This site asks a binder to meet two kinds of chemistry at once. It is crowded with arginines, long, mobile and positively charged, yet it also offers tryptophans and other nonpolar groups, much of this on loops. The target is an NYN domain-containing protein from Mycobacteriales, possibly just one domain of it.

Target sequence: MTTTPIASVKAGRHRCTRPRTLHLIDLENLLGGRIDPHAVATLWNHYRELTAMRWDDHVIVAVSRRHALDTFTALPATVQRVVGPNSPDGADHALLDAIDIDWAARRFGQVIVATGDHIFTDTARRLAATGLQLVQVLGLGYTATDLYHQCPTQLHLPTPRRRAPHPVAAAAAA

Starting 66-residue minibinder: MERYLFEYNDYNILVEIEELGSGSVLLHYFARRSDDDDFGVEVSEVTEYVDFDDADLDKVIEAVES

A model of the two together, with the target as the first chain:
Amino acid sequence: MTTTPIASVKAGRHRCTRPRTLHLIDLENLLGGRIDPHAVATLWNHYRELTAMRWDDHVIVAVSRRHALDTFTALPATVQRVVGPNSPDGADHALLDAIDIDWAARRFGQVIVATGDHIFTDTARRLAATGLQLVQVLGLGYTATDLYHQCPTQLHLPTPRRRAPHPVAAAAAA
Amino acid sequence: MERYLFEYNDYNILVEIEELGSGSVLLHYFARRSDDDDFGVEVSEVTEYVDFDDADLDKVIEAVES
Repeated sequence: MTTTPIASVKAGRHRCTRPRTLHLIDLENLLGGRIDPHAVATLWNHYRELTAMRWDDHVIVAVSRRHALDTFTALPATVQRVVGPNSPDGADHALLDAIDIDWAARRFGQVIVATGDHIFTDTARRLAATGLQLVQVLGLGYTATDLYHQCPTQLHLPTPRRRAPHPVAAAAAA
Repeated sequence: MERYLFEYNDYNILVEIEELGSGSVLLHYFARRSDDDDFGVEVSEVTEYVDFDDADLDKVIEAVES
């Protein structure tokens, strides 16, 4: 038996039935490895519109150390910023380490997995197993089949469809 | 989890009530000025009973502005 609250002062207040959304953003994947402040700002504006982002959502953005300054100066101060080492997948692992599955299930009703990178597949599966609604956002990076199928819904950022970027081309565009 | 969304003193307020078991609850307050277009600020409180009034909301607003 749960204890009964002494008093409720919720009368006359609007009950909100729309749950909060957790946004997990692998920015390097969405931008296809091309990171500069203009690209980040443009992506951010498109992302907010695409996902109908609300003021009470929670956003976690992960990047490798070499991209932190260019990324974080283009994002709102309230975005949770996670920095990984410059090693391969360093940003991805930092993002995965920032996720507490039980916390996400308690505080949110929807998780947006903004990446195509297969390294997120197991975490997406675990999030889905808690009953969270999964939505995938796809950008310029490659899209792994197992992650794609783990998410029942996909949204595509309004960038031109491209083949996977070559490392030289991504560096040259900066 | 119960959620209440309302305006108070030019702020948008969201209150989430998370039951922790054994009669304890955690109140999560999110507040943003109604004319702001950025994210809200979260303030959390642990209470034995669900009870909040204008004094509690005033403290939340003060914490957000500080």

All structures and binding effects here are computed, not measured. Each mutant makes one change to the template, the best binder so far.

## Mutant 1: Glu42

With tryptophan in place of Glu42, predicted affinity falls sharply. The glutamate, on the binder's fourth strand, forms a salt bridge with target Arg107. Tryptophan removes the charge and adds bulk, either of which could explain why no reliable binding mode emerges.

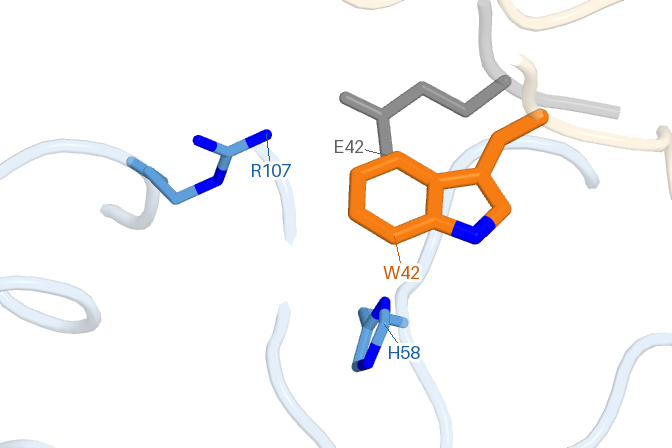
Tryptophan (new, orange) in place of Glu42 (old, gray), with target His58 and Arg107 (blue). Throughout, dashed lines are the polar contacts of just the one model drawn; the text follows the consensus of the predictions, so the two can differ.

## Mutant 2: Glu2

Putting arginine in place of Glu2 greatly loosens the modelled grip. This first-strand glutamate pairs with target Lys10 and Arg15. Arginine presumably turns attraction into repulsion, and the binder's placement becomes uncertain.

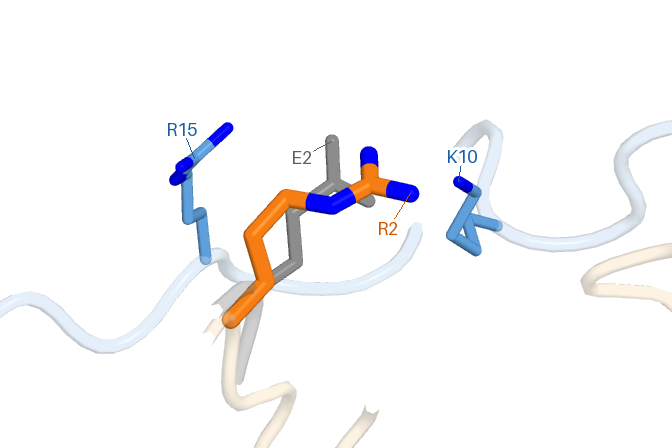
Arginine in place of Glu2, overlaid on the template's pose, with target Lys10 and Arg15.

## Mutant 3: Phe39

With leucine in place of Phe39, the binder is expected to gain affinity. Both side chains reach from a loop to target Trp44, Met53, Trp55, Val59 and Thr78. The smaller leucine may fit this largely nonpolar patch more comfortably. This becomes the template.

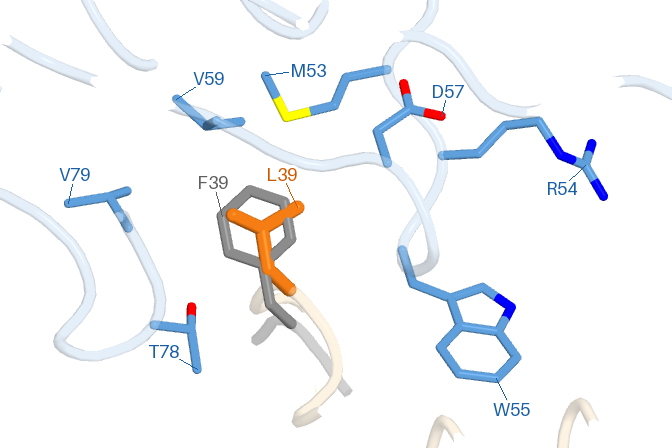
Leucine in place of Phe39, with target Met53, Trp55, Val59 and Thr78.

## Mutant 4: Glu18

Glutamine in place of Glu18 lowers predicted affinity steeply. The second-strand salt bridge to target Arg106 disappears, and the binder docks differently, leaving the glutamine without a stable partner. The two side chains are similar in shape, which points to charge.

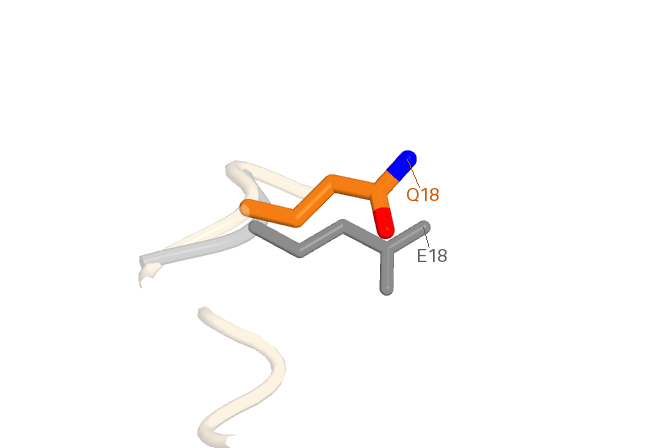
Glutamine in place of Glu18, with the old binder overlaid on the new pose.

## Mutant 5: Tyr4

Introducing phenylalanine in place of Tyr4 loosens the computed grip. Either ring lies against target Arg13 and Arg15 from the first strand, so the contacts leave this unexplained. The hydroxyl may suit such polar surroundings.

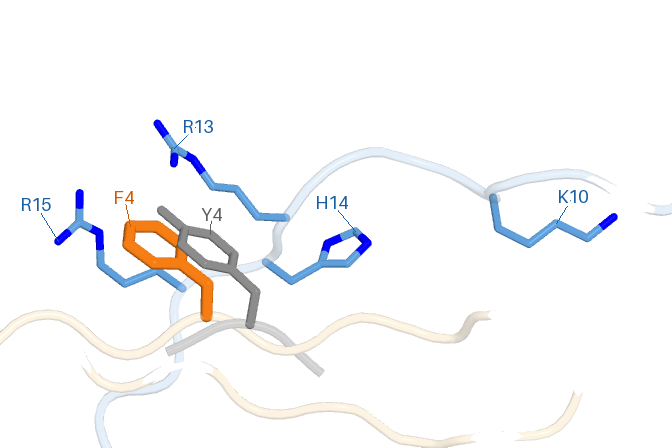
Phenylalanine in place of Tyr4, with target Arg13 and Arg15.

## Mutant 6: Leu14

With phenylalanine in place of Leu14, the binder should lose much of its predicted affinity. The second-strand leucine rests against target Trp55 and Asp56. A rigid ring may be too bulky here, and no convincing complex results.

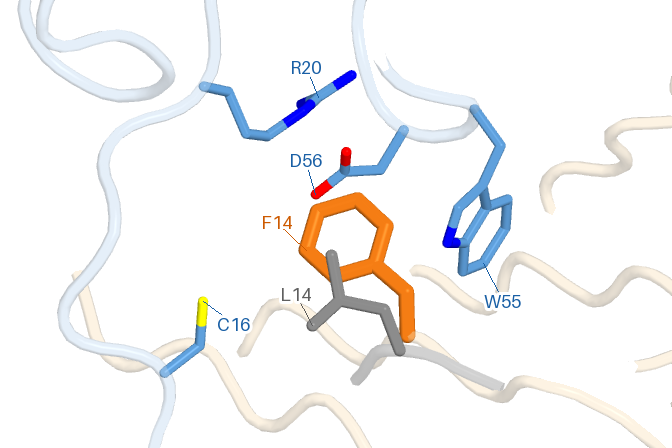
Phenylalanine in place of Leu14, with target Trp55 and Asp56.

## Mutant 7: Phe30

Isoleucine in place of Phe30 raises predicted affinity. This third-strand position keeps target Arg20 and Trp55 and adds Asp56.

The smaller side chain seems to let the interface resettle. Binder Arg3 gains a hydrogen bond to the backbone of target Arg107, and binder Glu18 gains a salt bridge with that arginine while Glu42 loses its own. Binder Leu14 trades target Trp55 for Cys16. The change is carried forward.

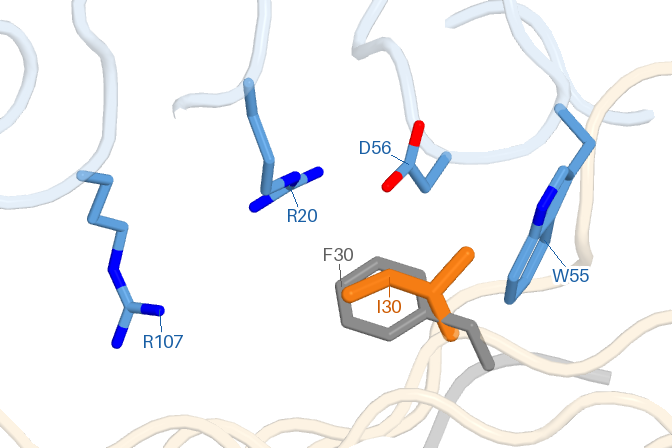
Isoleucine in place of Phe30, with target Arg20, Trp55 and Asp56.

## Mutant 8: Glu18

Grafting in aspartate in place of Glu18 tightens the modelled grip. It retains the salt bridges to target Arg106 and Arg107 and also nestles against Arg106. Unlike glutamine, it preserves the charge, and its shorter chain may hold that charge more firmly in position. This is the new template.

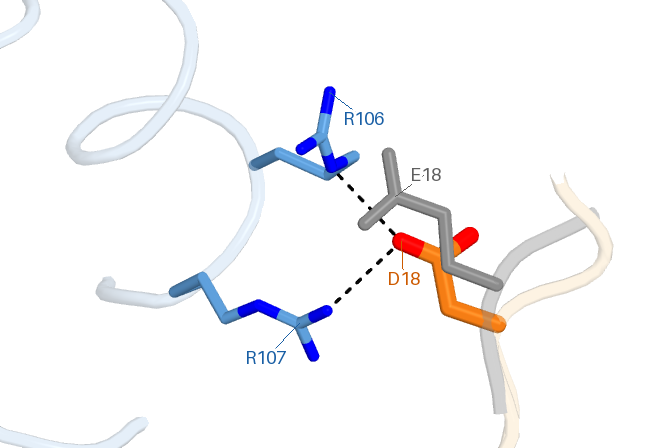
Aspartate in place of Glu18, with target Arg106 and Arg107.

## Mutant 9: Glu2

With glutamine in place of Glu2, a large loss of affinity is expected. The salt bridge to target Arg15 goes, and the binder relocates, its glutamine hydrogen-bonding to target Gln154 and His156. Merely removing the negative charge is apparently enough to upset the arrangement.

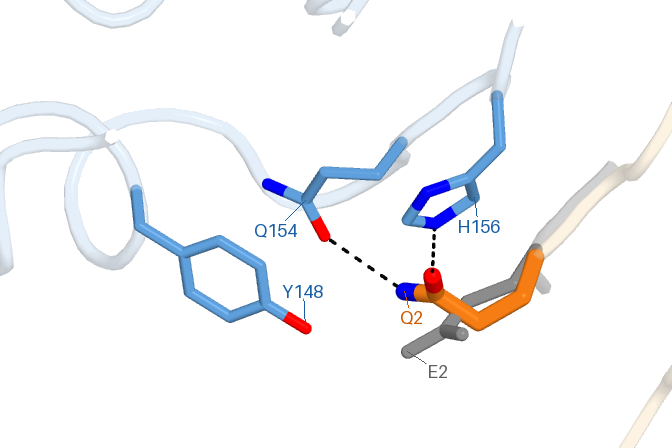
Glutamine in place of Glu2, old binder overlaid on the new pose, with target Gln154 and His156.

## Mutant 10: Asn12

Leucine in place of Asn12 reduces predicted affinity. Both residues touch target Trp55 from the second strand, and binder Leu14 even regains contact with that ring. The extra nonpolar contact does not pay, and the interface offers no clear reason.

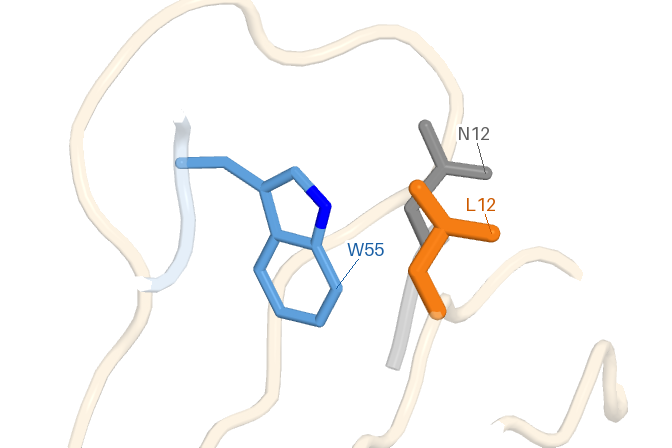
Leucine in place of Asn12, with target Trp55.

## Mutant 11: Leu14

Placing methionine in place of Leu14 leaves the computed grip about the same. It keeps target Arg20 and Asp56 but lets go of Cys16, while binder Arg3 picks up Arg20. A flexible nonpolar chain seems to fit where phenylalanine does not. The template retains leucine.

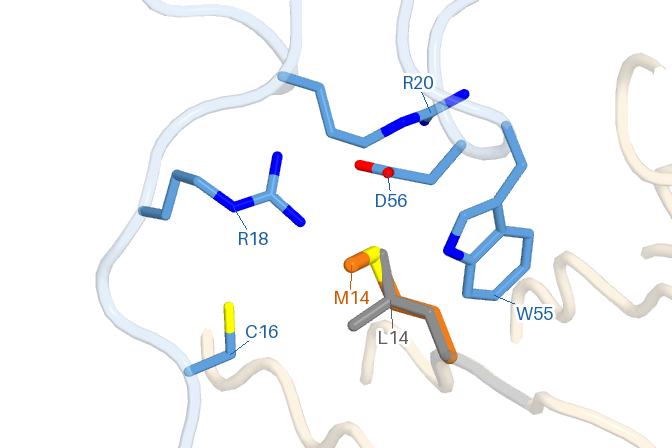
Methionine in place of Leu14, with target Cys16, Arg20 and Asp56.

## Mutant 12: Arg3

With lysine in place of Arg3, the binder is predicted to lose a great deal of affinity. The first-strand arginine pairs backbone to backbone with target Cys16 and hydrogen-bonds to the backbone of Arg107. The mutant shifts, bringing lysine to target Leu50 and residues 154 to 156. Positive charge alone seems insufficient, perhaps because lysine lacks arginine's reach and multiple hydrogen-bond donors.

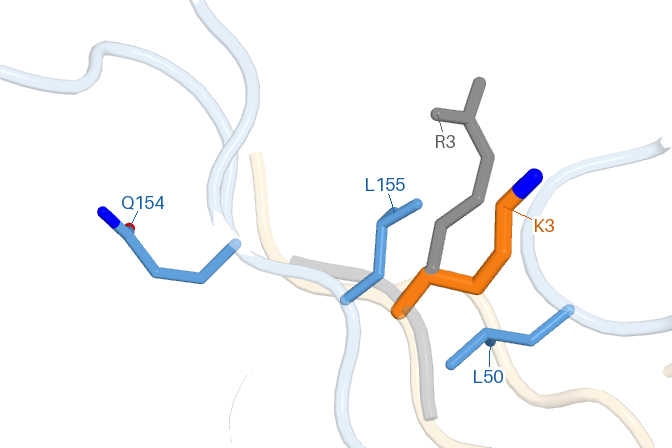
Lysine in place of Arg3, old binder overlaid on the new pose, with target Leu50, Gln154 and Leu155.

## Mutant 13: Glu42

Isoleucine in place of Glu42 cuts predicted affinity heavily. In this template the glutamate forms a salt bridge with target Arg20 and a hydrogen bond with His58. Isoleucine only grazes His58, and binder Asp38 loses its bridge to target Arg48. As with tryptophan, the missing carboxylate is the likely cause.

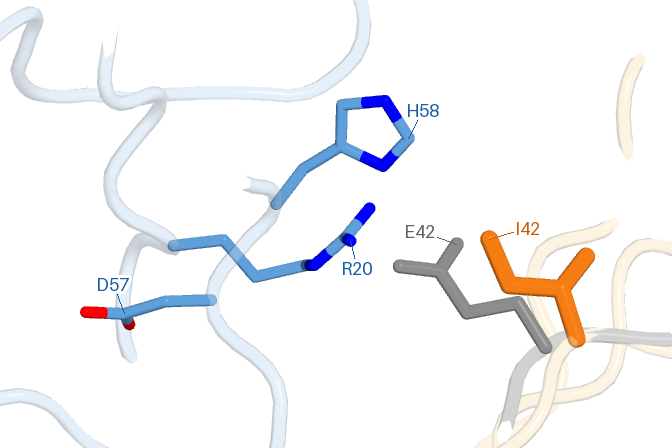
Isoleucine in place of Glu42, with target Arg20 and His58.

## Mutant 14: Leu14

Introducing glutamate in place of Leu14 severely weakens the modelled grip, leaving no trustworthy docking. Leucine sits against target Cys16, Arg20 and Asp56. Despite the nearby arginine, a carboxylate here probably pays for being partly buried beside an aspartate.

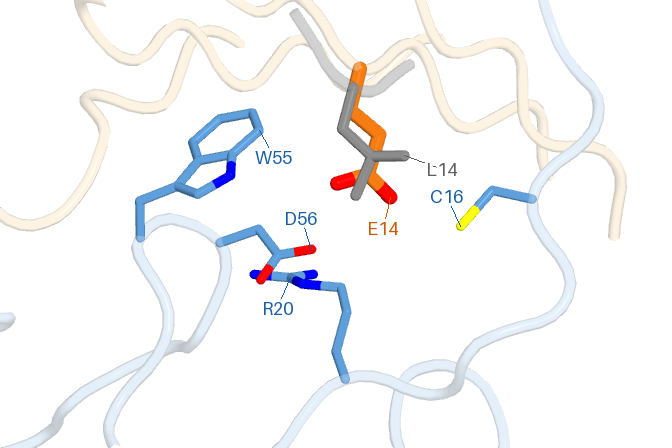
Glutamate in place of Leu14, overlaid on the template's pose, with target Cys16, Arg20 and Asp56.

## Mutant 15: Arg3

With leucine in place of Arg3, the binder is expected to lose affinity drastically, and its position becomes ill defined. Leucine could in principle keep the backbone pairing with target Cys16, but its side chain cannot hydrogen-bond to Arg107. Together with lysine, this suggests a need for the guanidinium group itself.

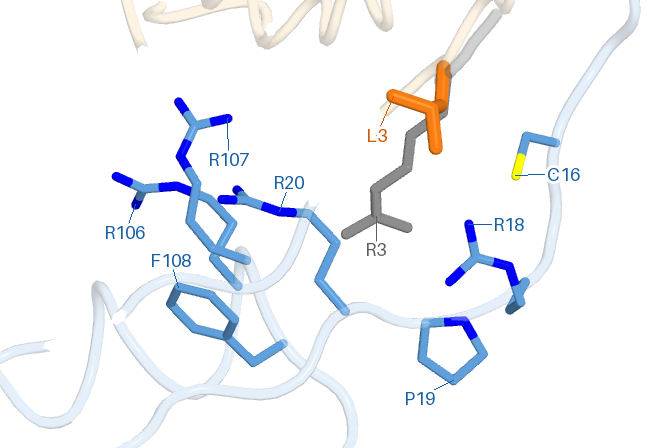
Leucine in place of Arg3, overlaid on the template's pose, with target Cys16 and Arg107.

## Mutant 16: Ala31

Tryptophan in place of Ala31 decreases predicted affinity. Like the third-strand alanine, it only brushes target Trp55. The added bulk buys no interface and may disturb the binder's own packing.

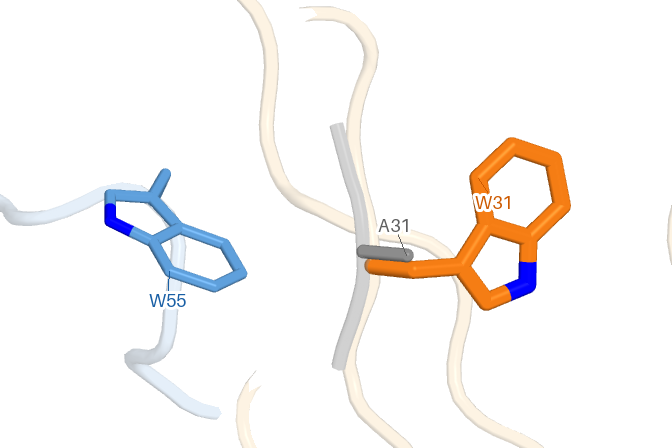
Tryptophan in place of Ala31, with target Trp55.

## Mutant 17: Phe6

Putting glutamate in place of Phe6 leaves the computed grip essentially unchanged. This first-strand position still lies against target Arg13 and adds salt bridges to it and Lys10. Binder Glu2, Glu7 and Asp51 gain contacts with target Ile6, Gly12 and Ala7, respectively, but binder Asp38 loses target Arg48. Gains and losses may cancel, and phenylalanine stays.

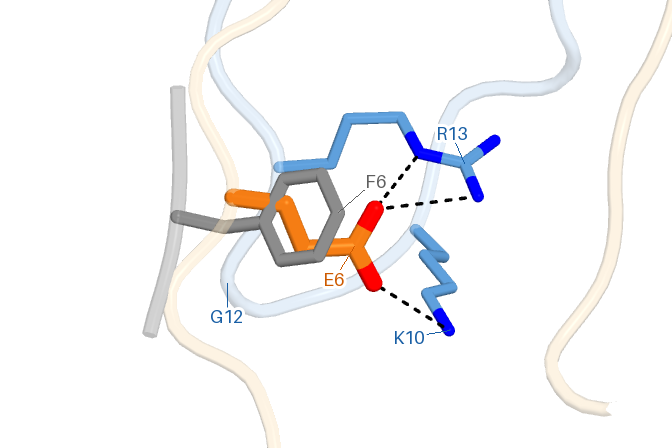
Glutamate in place of Phe6, with target Lys10, Gly12 and Arg13.

## Mutant 18: Leu57

With methionine in place of Leu57, the binder should lose affinity in the model. This helix leucine has only marginal contact with target Arg13, and methionine has no lasting partner. The bridge from binder Asp38 to target Arg48 also goes, though that alone need not be costly. The effect may be indirect, through the binder's fold.

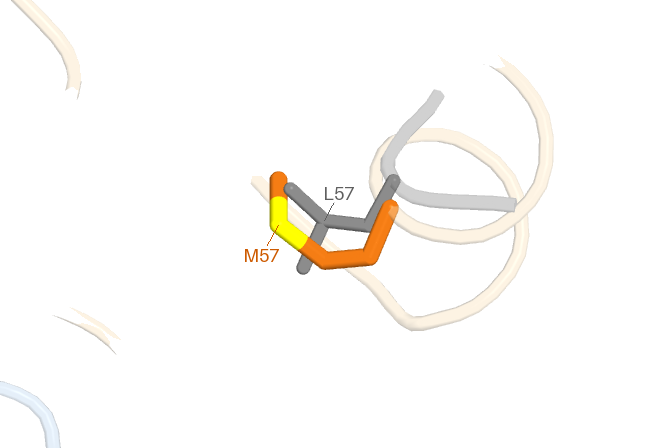
Methionine in place of Leu57, with the old binder overlaid on the new pose.

## Mutant 19: Glu16

Asparagine in place of Glu16 brings a large drop in predicted affinity. The second-strand glutamate bridges target Arg20 and Arg107. Shorter and neutral, asparagine holds neither, and the binder adopts another orientation, suggesting that those bridges help anchor it.

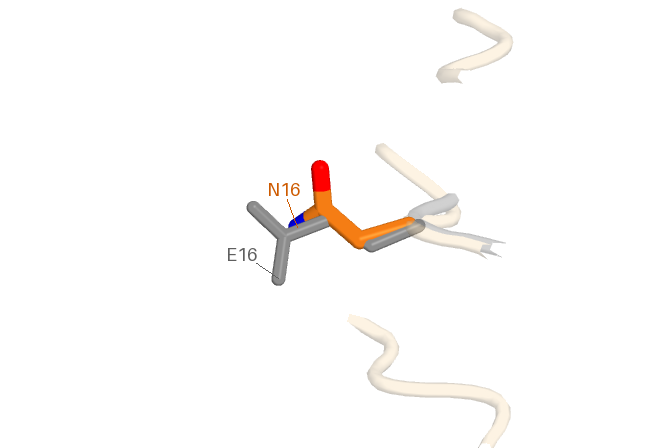
Asparagine in place of Glu16, with the old binder overlaid on the new pose.

## What the target wants

The best design is mutant 8, combining Leu39, Ile30 and Asp18. It is predicted to bind far better than the starting design, with a confidently modelled interface.

Final sequence: MERYLFEYNDYNILVEIDELGSGSVLLHYIARRSDDDDLGVEVSEVTEYVDFDDADLDKVIEAVES

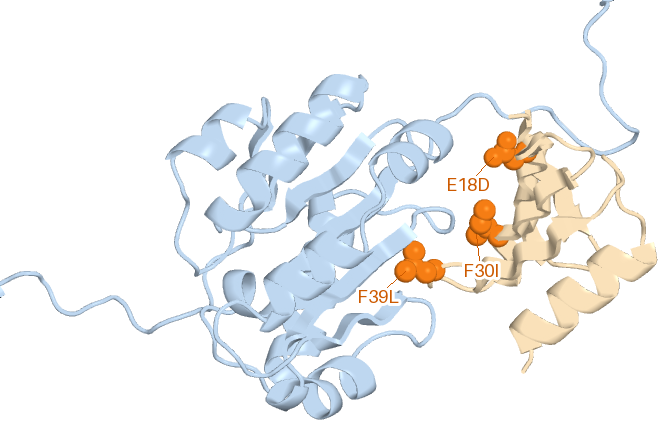
The final complex, target pale blue and binder pale orange, with the changed side chains as orange spheres.

The predictions favor carboxylates facing the target's arginines: binder Glu2 at Arg15, Glu16 at Arg20 and Arg107, Asp18 at Arg106 and Arg107, and Glu42 at Arg20 and His58. They also favor arginine at binder position 3 and tyrosine at 4, on a strand whose backbone pairs with target His14 and Cys16. Position 6 accepts phenylalanine or glutamate.

For packing, they favor medium-sized nonpolar side chains over phenylalanine: leucine or methionine at binder position 14, isoleucine at 30 beside target Trp55, and leucine at 39 against target Trp44, Met53 and Val59. They argue against neutralizing the four acids, burying a charge at 14, making position 12 nonpolar, or disturbing Ala31 and Leu57 at the fringe of the interface.